Q: The target is the arginine repressor of Mycobacterium tuberculosis: MSRAKAAPVAGPEVAANRAGRQARIVAILSSAQVRSQNELAALLAAEGIEVTQATLSRDLEELGAVKLRGADGGTGIYVVPEDGSPVRGVSGGTDRMARLLGELLVSTDDSGNLAVLRTPPGAAHYLASAIDRAALPQVVGTIAGDDTILVVAREPTTGAQLAGMFENLR

The starting design is a 63-residue minibinder: SRRERRKRQLRALLARMARSPLATEHEKNPFFAHTAARHYLAGIITGEEVDEIGEDFERLVAQ

Folding the sequences together gives this model.
């Protein structure tokens, strides 16, 4: 546990800012199986972050967190979609994807049936998730590294055609 | 160092996203949360740095 020299905060809340708190929530939900808001609150408290249940509920809603049950109907665990969006219709996802392409797409290339997208370091997973959620009929799926996304084109669409489509959308 | 370069790149990316005229606030906030979390889990930034960068991000979005 880090004992970083943060200035004392008023009351038990470590950060008044939502952004830092929500990033810590995503980190916890990405690395632990959390089955209740009380459990999440306890994990946050162990890191020095105190939040009310009302604040925590609002954070989870804003992050698009959902509770997923296993195929056997067991106790659900909280997950956060990588793009932070609730499930929406295809048109809503396409608009979101286009805006994120405008911000995050550095370059495009292609090879055979692959479009190859470059992003700033650390942004590939977020953009790839937005592409997946857009549910484009020309896209079979994506694989993301740290700054590179491979997008698999569905025949007869070629990688070059798909790359051109992404360029035009940004 | 490589770690310091990654931190500078992250701060620049987040500042640009915060100021973006293209992205909505609904898109900016989750982008921060997921991107900062990934850098935190990768050991590139500390929990204190997540909080500091988060405060800067919120300030820039509010402008």
């Amino acid at each position: 546990m880090s004992r970083a020299k943060a200035a004392p905060v008023a009351g038990p809340e470590v950060a008044a800012n939502r952004a830092g708190r929500q990033a810590r929530i995503v980190a916890i939900l990405s690395s632990a199986q959390v089955r209740s808001q009380n459990e999440l609150a306890a994990l946050l408290a162990a890191e020095g972050i105190e939040v009310t249940q009302a604040t925590l509920s609002r954070d989870l809603e804003e992050l698009g967190a959902v509770k997923l049950r296993g195929a056997d109907g067991g106790t659900g665990i909280y997950v956060v979609p990588e793009d932070g969006s609730p499930v929406r219709g295809v048109s809503g996802g396409t608009d979101r994807m286009a805006r994120l392409l405008g911000e995050l797409l550095v370059s495009t290339d292609d090879s055979g049936n692959l479009a190859v997208l470059r992003t700033p370091p650390g942004a590939a997973h977020y953009l790839a998730s937005a592409i997946d959620r857009a549910a484009l009929p020309q896209v079979v799926g994506t694989i993301a590294g740290d700054d590179t996304i491979l997008v698999v084109a569905r025949e007869p669409t070629t990688g070059a055609q798909l790359a051109g489509m992404f360029e035009n959308l940004r | 160092s490589r770690r310091e370069r990654r931190k500078r790149q992250l701060r620049a990316l987040l500042a640009r996203m915060a100021r973006s005229p293209l992205a909505t606030e609904h898109e900016k906030n989750p982008f921060f949360a997921h991107t900062a979390a990934r850098h935190y889990l990768a050991g590139i930034i500390t929990g204190e740095e997540v909080d500091e960068i988060g405060e800067d991000f919120e300030r820039l979005v509010a402008q």

Where do they meet?

A: The binder's three helices cover a site that includes the target's helical stretches R18 to S31 and R96 to L104, its V80 to G84 loop, and its P120 to Y126 segment. All structures and outcomes here are computed predictions, untested by experiment.

Q: Binder Y40 rests against target A27. Does the replacement Y40M improve affinity?

A: No, predicted affinity is about equal, so the starting design remains our baseline. Methionine lies against target R24 instead, apparently an even trade.

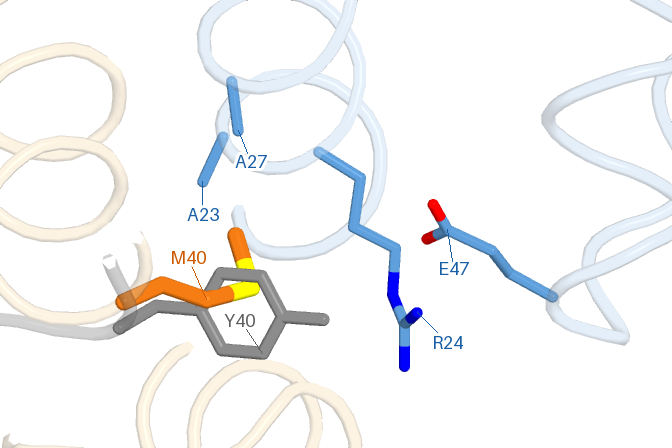
Y40M, with the old side chain gray, the new one orange, and target A23, R24, A27 and E47 blue. Throughout, dashed lines are the polar contacts of just the one model drawn; some don't hold up in repeat predictions, and the text doesn't count them.

Q: Binder E58 forms a salt bridge with target R18 and hydrogen bonds to the backbone of R18 and A19. How would an E58H variant compare?

A: Its predicted affinity is far lower, and no reliable bound arrangement emerges. Histidine probably cannot replace a carboxylate that suits both arginine and backbone amides.

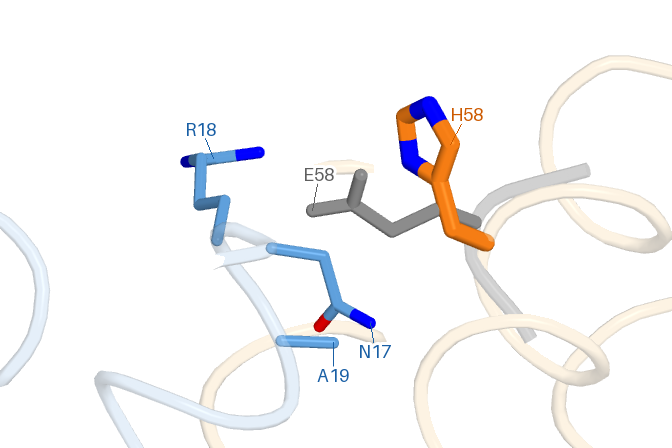
E58H beside target N17, R18 and A19.

Q: Binder F31 contacts target L104 and Y126, with a backbone hydrogen bond to the latter. What does F31L do to complex formation?

A: It is predicted to be strongly disfavoured, leaving the binder's placement uncertain. Leucine is hydrophobic too, so the ring's size or flatness may matter.

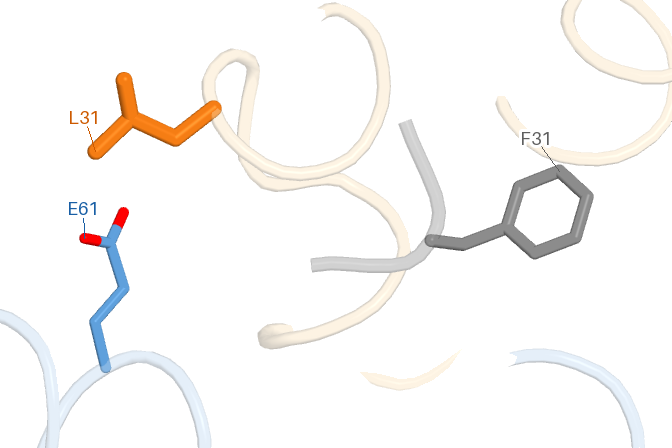
F31L with target E61, the old binder laid onto the new pose.

Q: Binder E27 touches target R96 and pairs with R99. Does E27H give better affinity?

A: No, predicted affinity is poorer. Histidine only grazes target R99 and Y126, and losing a negative charge beside arginines is the likely cost.

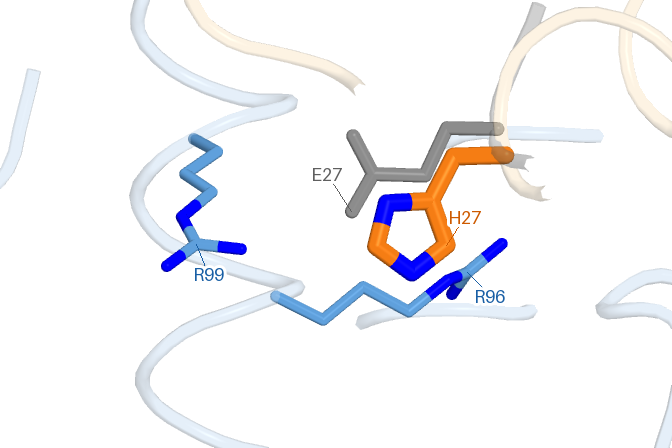
E27H near target R96 and R99.

Q: Binder D51 makes a salt bridge with target R24. Imagine changing only this, as D51F. How does affinity compare?

A: It is predicted to be higher, and D51F joins the baseline. F51 contacts target V14, N17, G20, R21, R24 and I49, and its backbone hydrogen bonds to N17. Reaching surface that the short aspartate misses seems to outweigh the lost salt bridge.

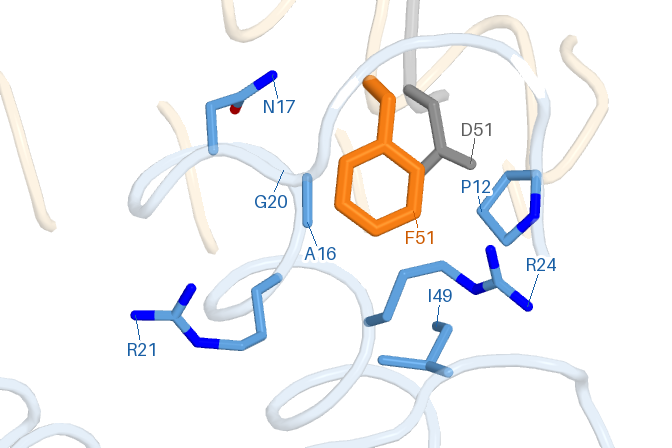
D51F among target N17, G20, R21, R24 and I49.

Q: Binder E52 has no lasting target contact. What is the prediction for E52A?

A: Complex formation is essentially unaffected. Alanine finds no steady partner either, which probably explains why.

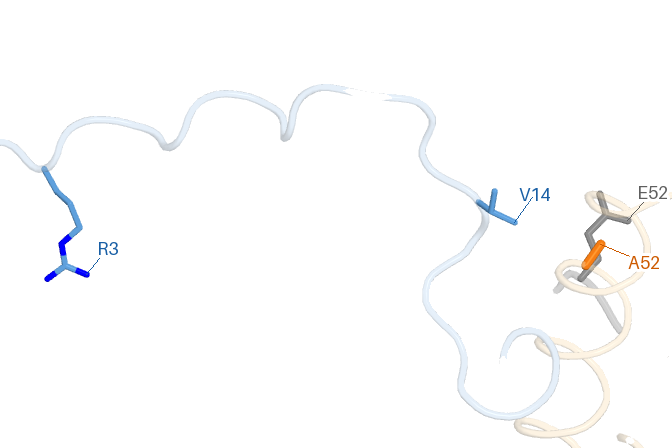
E52A with target R3 and V14.

Q: Binder L41 leans on target A27. Does L41R beat the baseline?

A: No, expected affinity is about equal. Arginine keeps target A27 and adds S30, its long stem perhaps standing in for leucine.

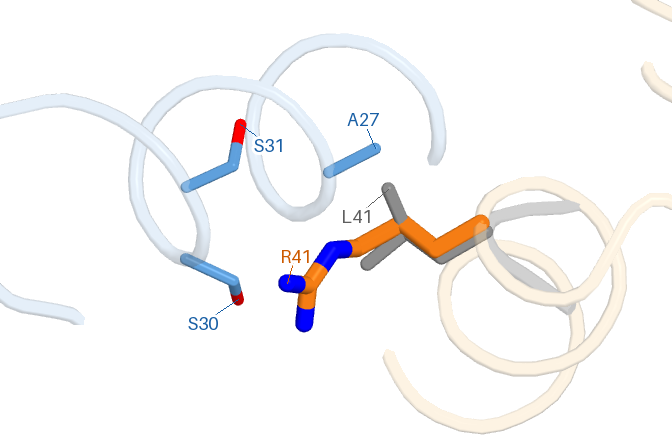
L41R beside target A27, S30 and S31.

Q: Binder P30 just brushes target E82, G84 and Y126, while binder E55 grazes target N17. How would P30L/E55A compare?

A: Modelled affinity is higher, and both replacements carry forward. L30 settles against target L63 and D83, while A55 still hardly reaches N17. The added packing is a plausible cause, but neither replacement is assessed alone.

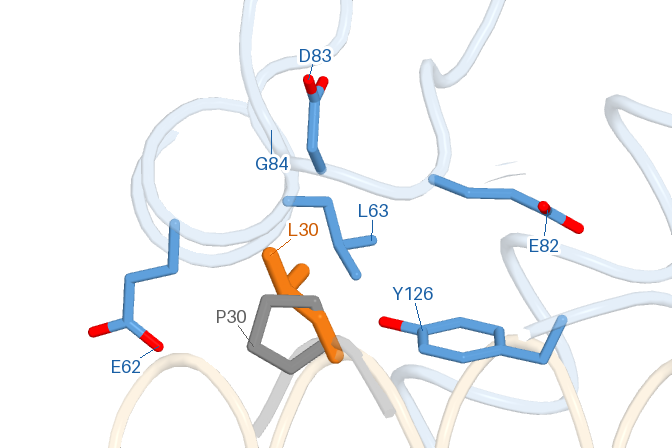
P30L among target L63, E82, D83, G84 and Y126.

Q: Binder A37 sits against target V26 and A27, and binder E58 still holds the backbone of target R18 and A19. What follows from A37D/E58W?

A: Complex formation is predicted to be strongly disfavoured, with no dependable pose. Pushing a charge against nonpolar residues could be responsible, as could losing glutamate's hydrogen bonds.

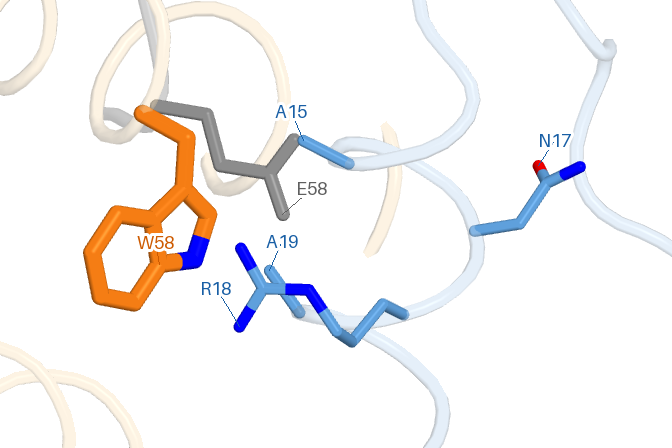
E58W near target A15, N17, R18 and A19.

Q: Binder L30 touches target L63 and D83, and binder H34 lies among target V26, V80, E82 and Y126. Does L30S/H34M improve affinity?

A: No, it is predicted to be about equal. M34 keeps the same neighbours, while S30 hydrogen bonds to target Y126 and the D83 backbone. These polar contacts may compensate for leucine's packing.

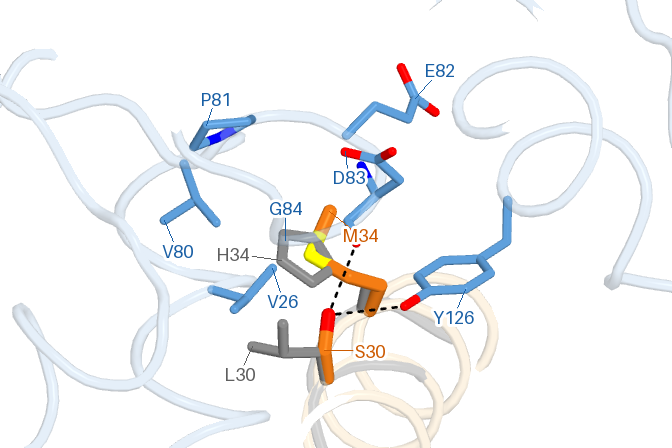
H34M and L30S with target V26, V80, E82, D83 and Y126.

Q: Binder L13 fits against target P120, G122 and A123, and binder A55 skims target N17. How would L13W/A55Q compare?

A: Computed affinity is far lower. W13 touches target V106 and P120 but loses G122 and A123, while Q55 stays marginal. Tryptophan may be too bulky here, though its effect cannot be separated from glutamine's.

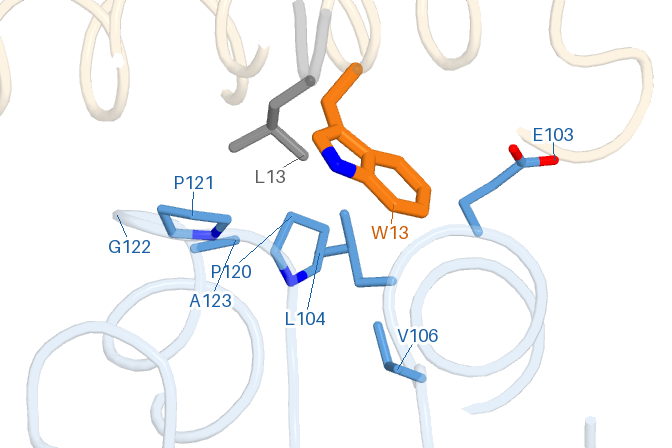
L13W beside target V106, P120, G122 and A123.

Q: Binder L22 covers target G102, and binder H34 meets target V26, V80, E82 and Y126. What does L22N/H34F do to complex formation?

A: It is predicted to change little. N22 only brushes target R99 and E103, while F34 retains histidine's partners. Both positions seem tolerant, unless opposing effects cancel.

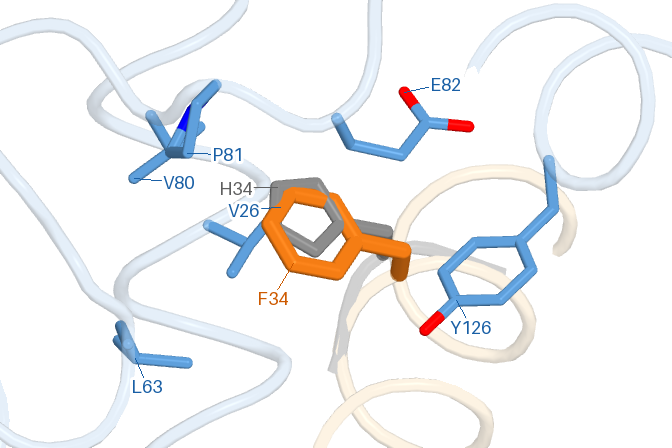
H34F among target V26, V80, E82 and Y126.

Q: Back at binder F31, against target L104 and Y126, does F31I improve affinity?

A: No, predicted affinity is poorer. Isoleucine still touches target Y126 but loses L104 and the hydrogen bond. Together with F31L, this suggests that smaller aliphatic side chains substitute poorly for the ring.

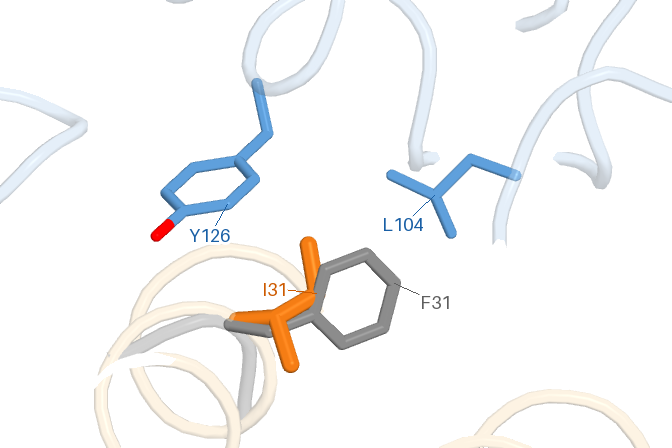
F31I beside target L104 and Y126.

Q: Binder A23, in a loop, scarcely reaches target R99. How would A23V compare?

A: Predicted affinity is higher, so A23V enters the baseline. Valine meets target L100, and neighbouring binder T24 now rests on target R99. A little more hydrophobic bulk probably helps seat the loop.

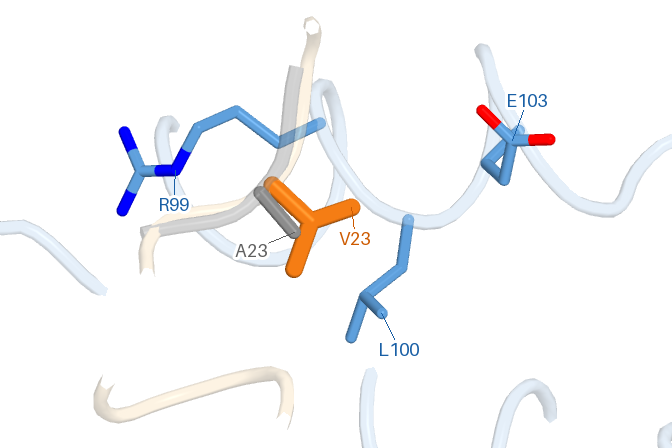
A23V near target R99, L100 and E103.

Q: With binder H34 still against target V26, V80, E82 and Y126, what is expected of H34I?

A: Complex formation is predicted to be roughly unaffected. Of those partners, isoleucine keeps only E82 and Y126, suggesting that histidine's particular fit is dispensable.

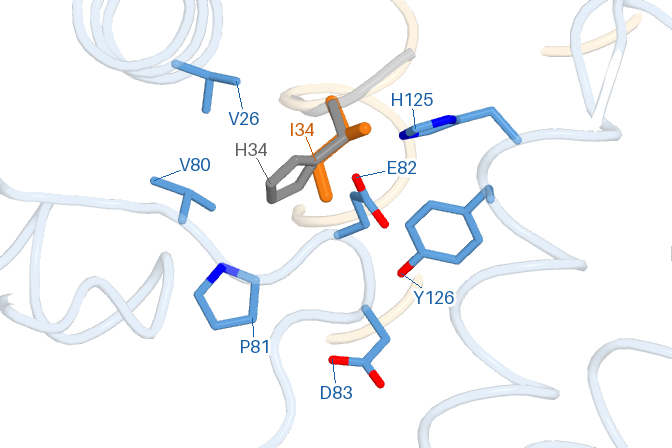
H34I with target V26, V80, E82 and Y126.

Q: Binder F51 now contacts target V9, N17, G20, R21, R24 and I49. Does F51E give better affinity?

A: No, modelled affinity is about equal. Glutamate touches target N17 and G20, hydrogen bonds to N17 and restores the R24 salt bridge. Phenylalanine's advantage over aspartate may therefore reflect reach more than aromatic character.

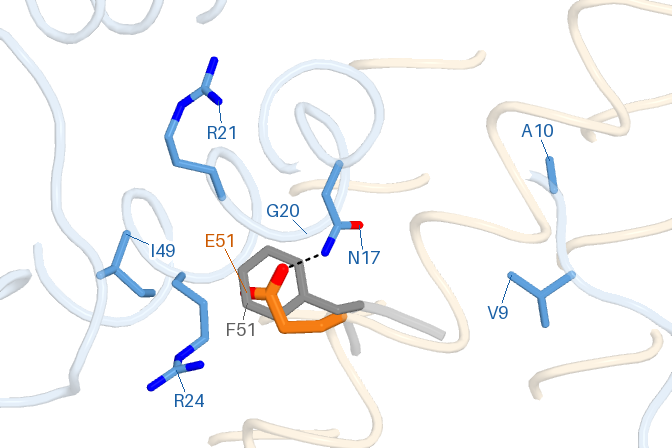
F51E among target V9, N17, G20, R24 and I49.

Q: Binder Y40 now lies against target R24 and A27. How would Y40D alone compare?

A: Expected affinity is comparable. Aspartate forms a salt bridge with target R24, which may offset the lost packing.

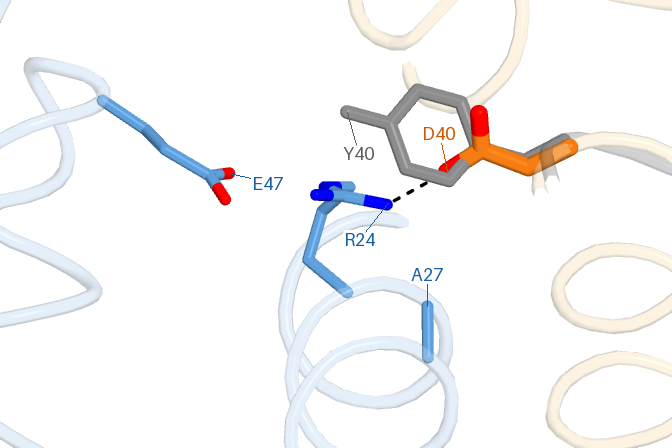
Y40D beside target R24, A27 and E47.

Q: Binder A33 is tucked against target Q22. What does A33W do to complex formation?

A: It is predicted to be strongly disfavoured. The binder shifts, and W33 meets target M1, R3, L68, I77 and V79. The original arrangement probably has no room for so large a ring.

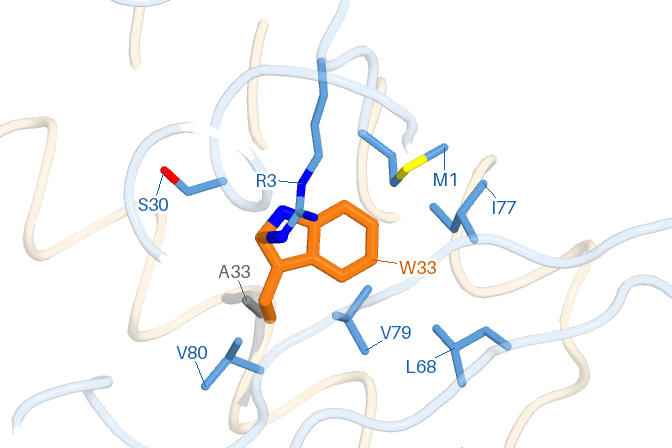
A33W with target M1, R3, L68, I77 and V79, the old binder laid onto the new pose.

Q: Binder E27 pairs with target R99, and binder F51 covers the patch around target G20. Does E27D/F51E improve affinity?

A: No, predicted affinity is about equal. D27 forms a salt bridge with target R96 and hydrogen bonds to Y126. E51 pairs with target R24 and contacts V14, A15, N17 and G20. Since F51E alone changes little, either acid seems to serve at binder position 27.

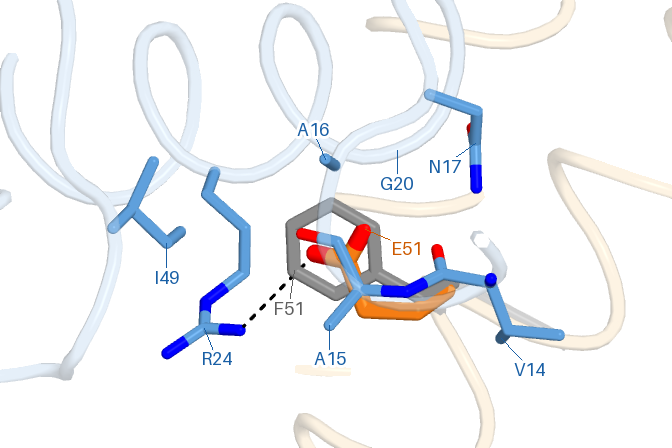
F51E near target V14, A15, N17, G20 and R24.

Q: Which design is best overall?

A: The A23V/P30L/D51F/E55A variant, with a confidently modelled interface and far better predicted binding than the start: SRRERRKRQLRALLARMARSPLVTEHEKNLFFAHTAARHYLAGIITGEEVFEIGADFERLVAQ

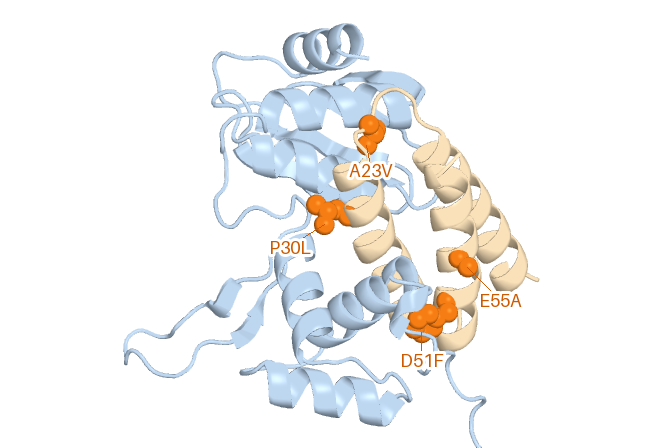
The whole final complex, target pale blue and binder pale orange, with side chains that differ from the start as orange spheres.

Q: What does this target want from a binder?

A: The predictions favour keeping the binder's aromatic F31 against target Y126, its E58 at the backbone of target R18 and A19, and an acid at position 27 near target R96 and R99. They reward valine at binder position 23, beside target L100, and more reach than aspartate offers at 51, where phenylalanine and glutamate fare alike. Binder L30 and A55 help as a pair, while positions 34, 40, 41 and 52 tolerate the replacements tried.

They disfavour aliphatic substitutes at binder position 31, histidine at 27 or 58, and tryptophan at 33. Bulk at 13 and negative charge at 37 also look risky, although that evidence comes only from paired replacements.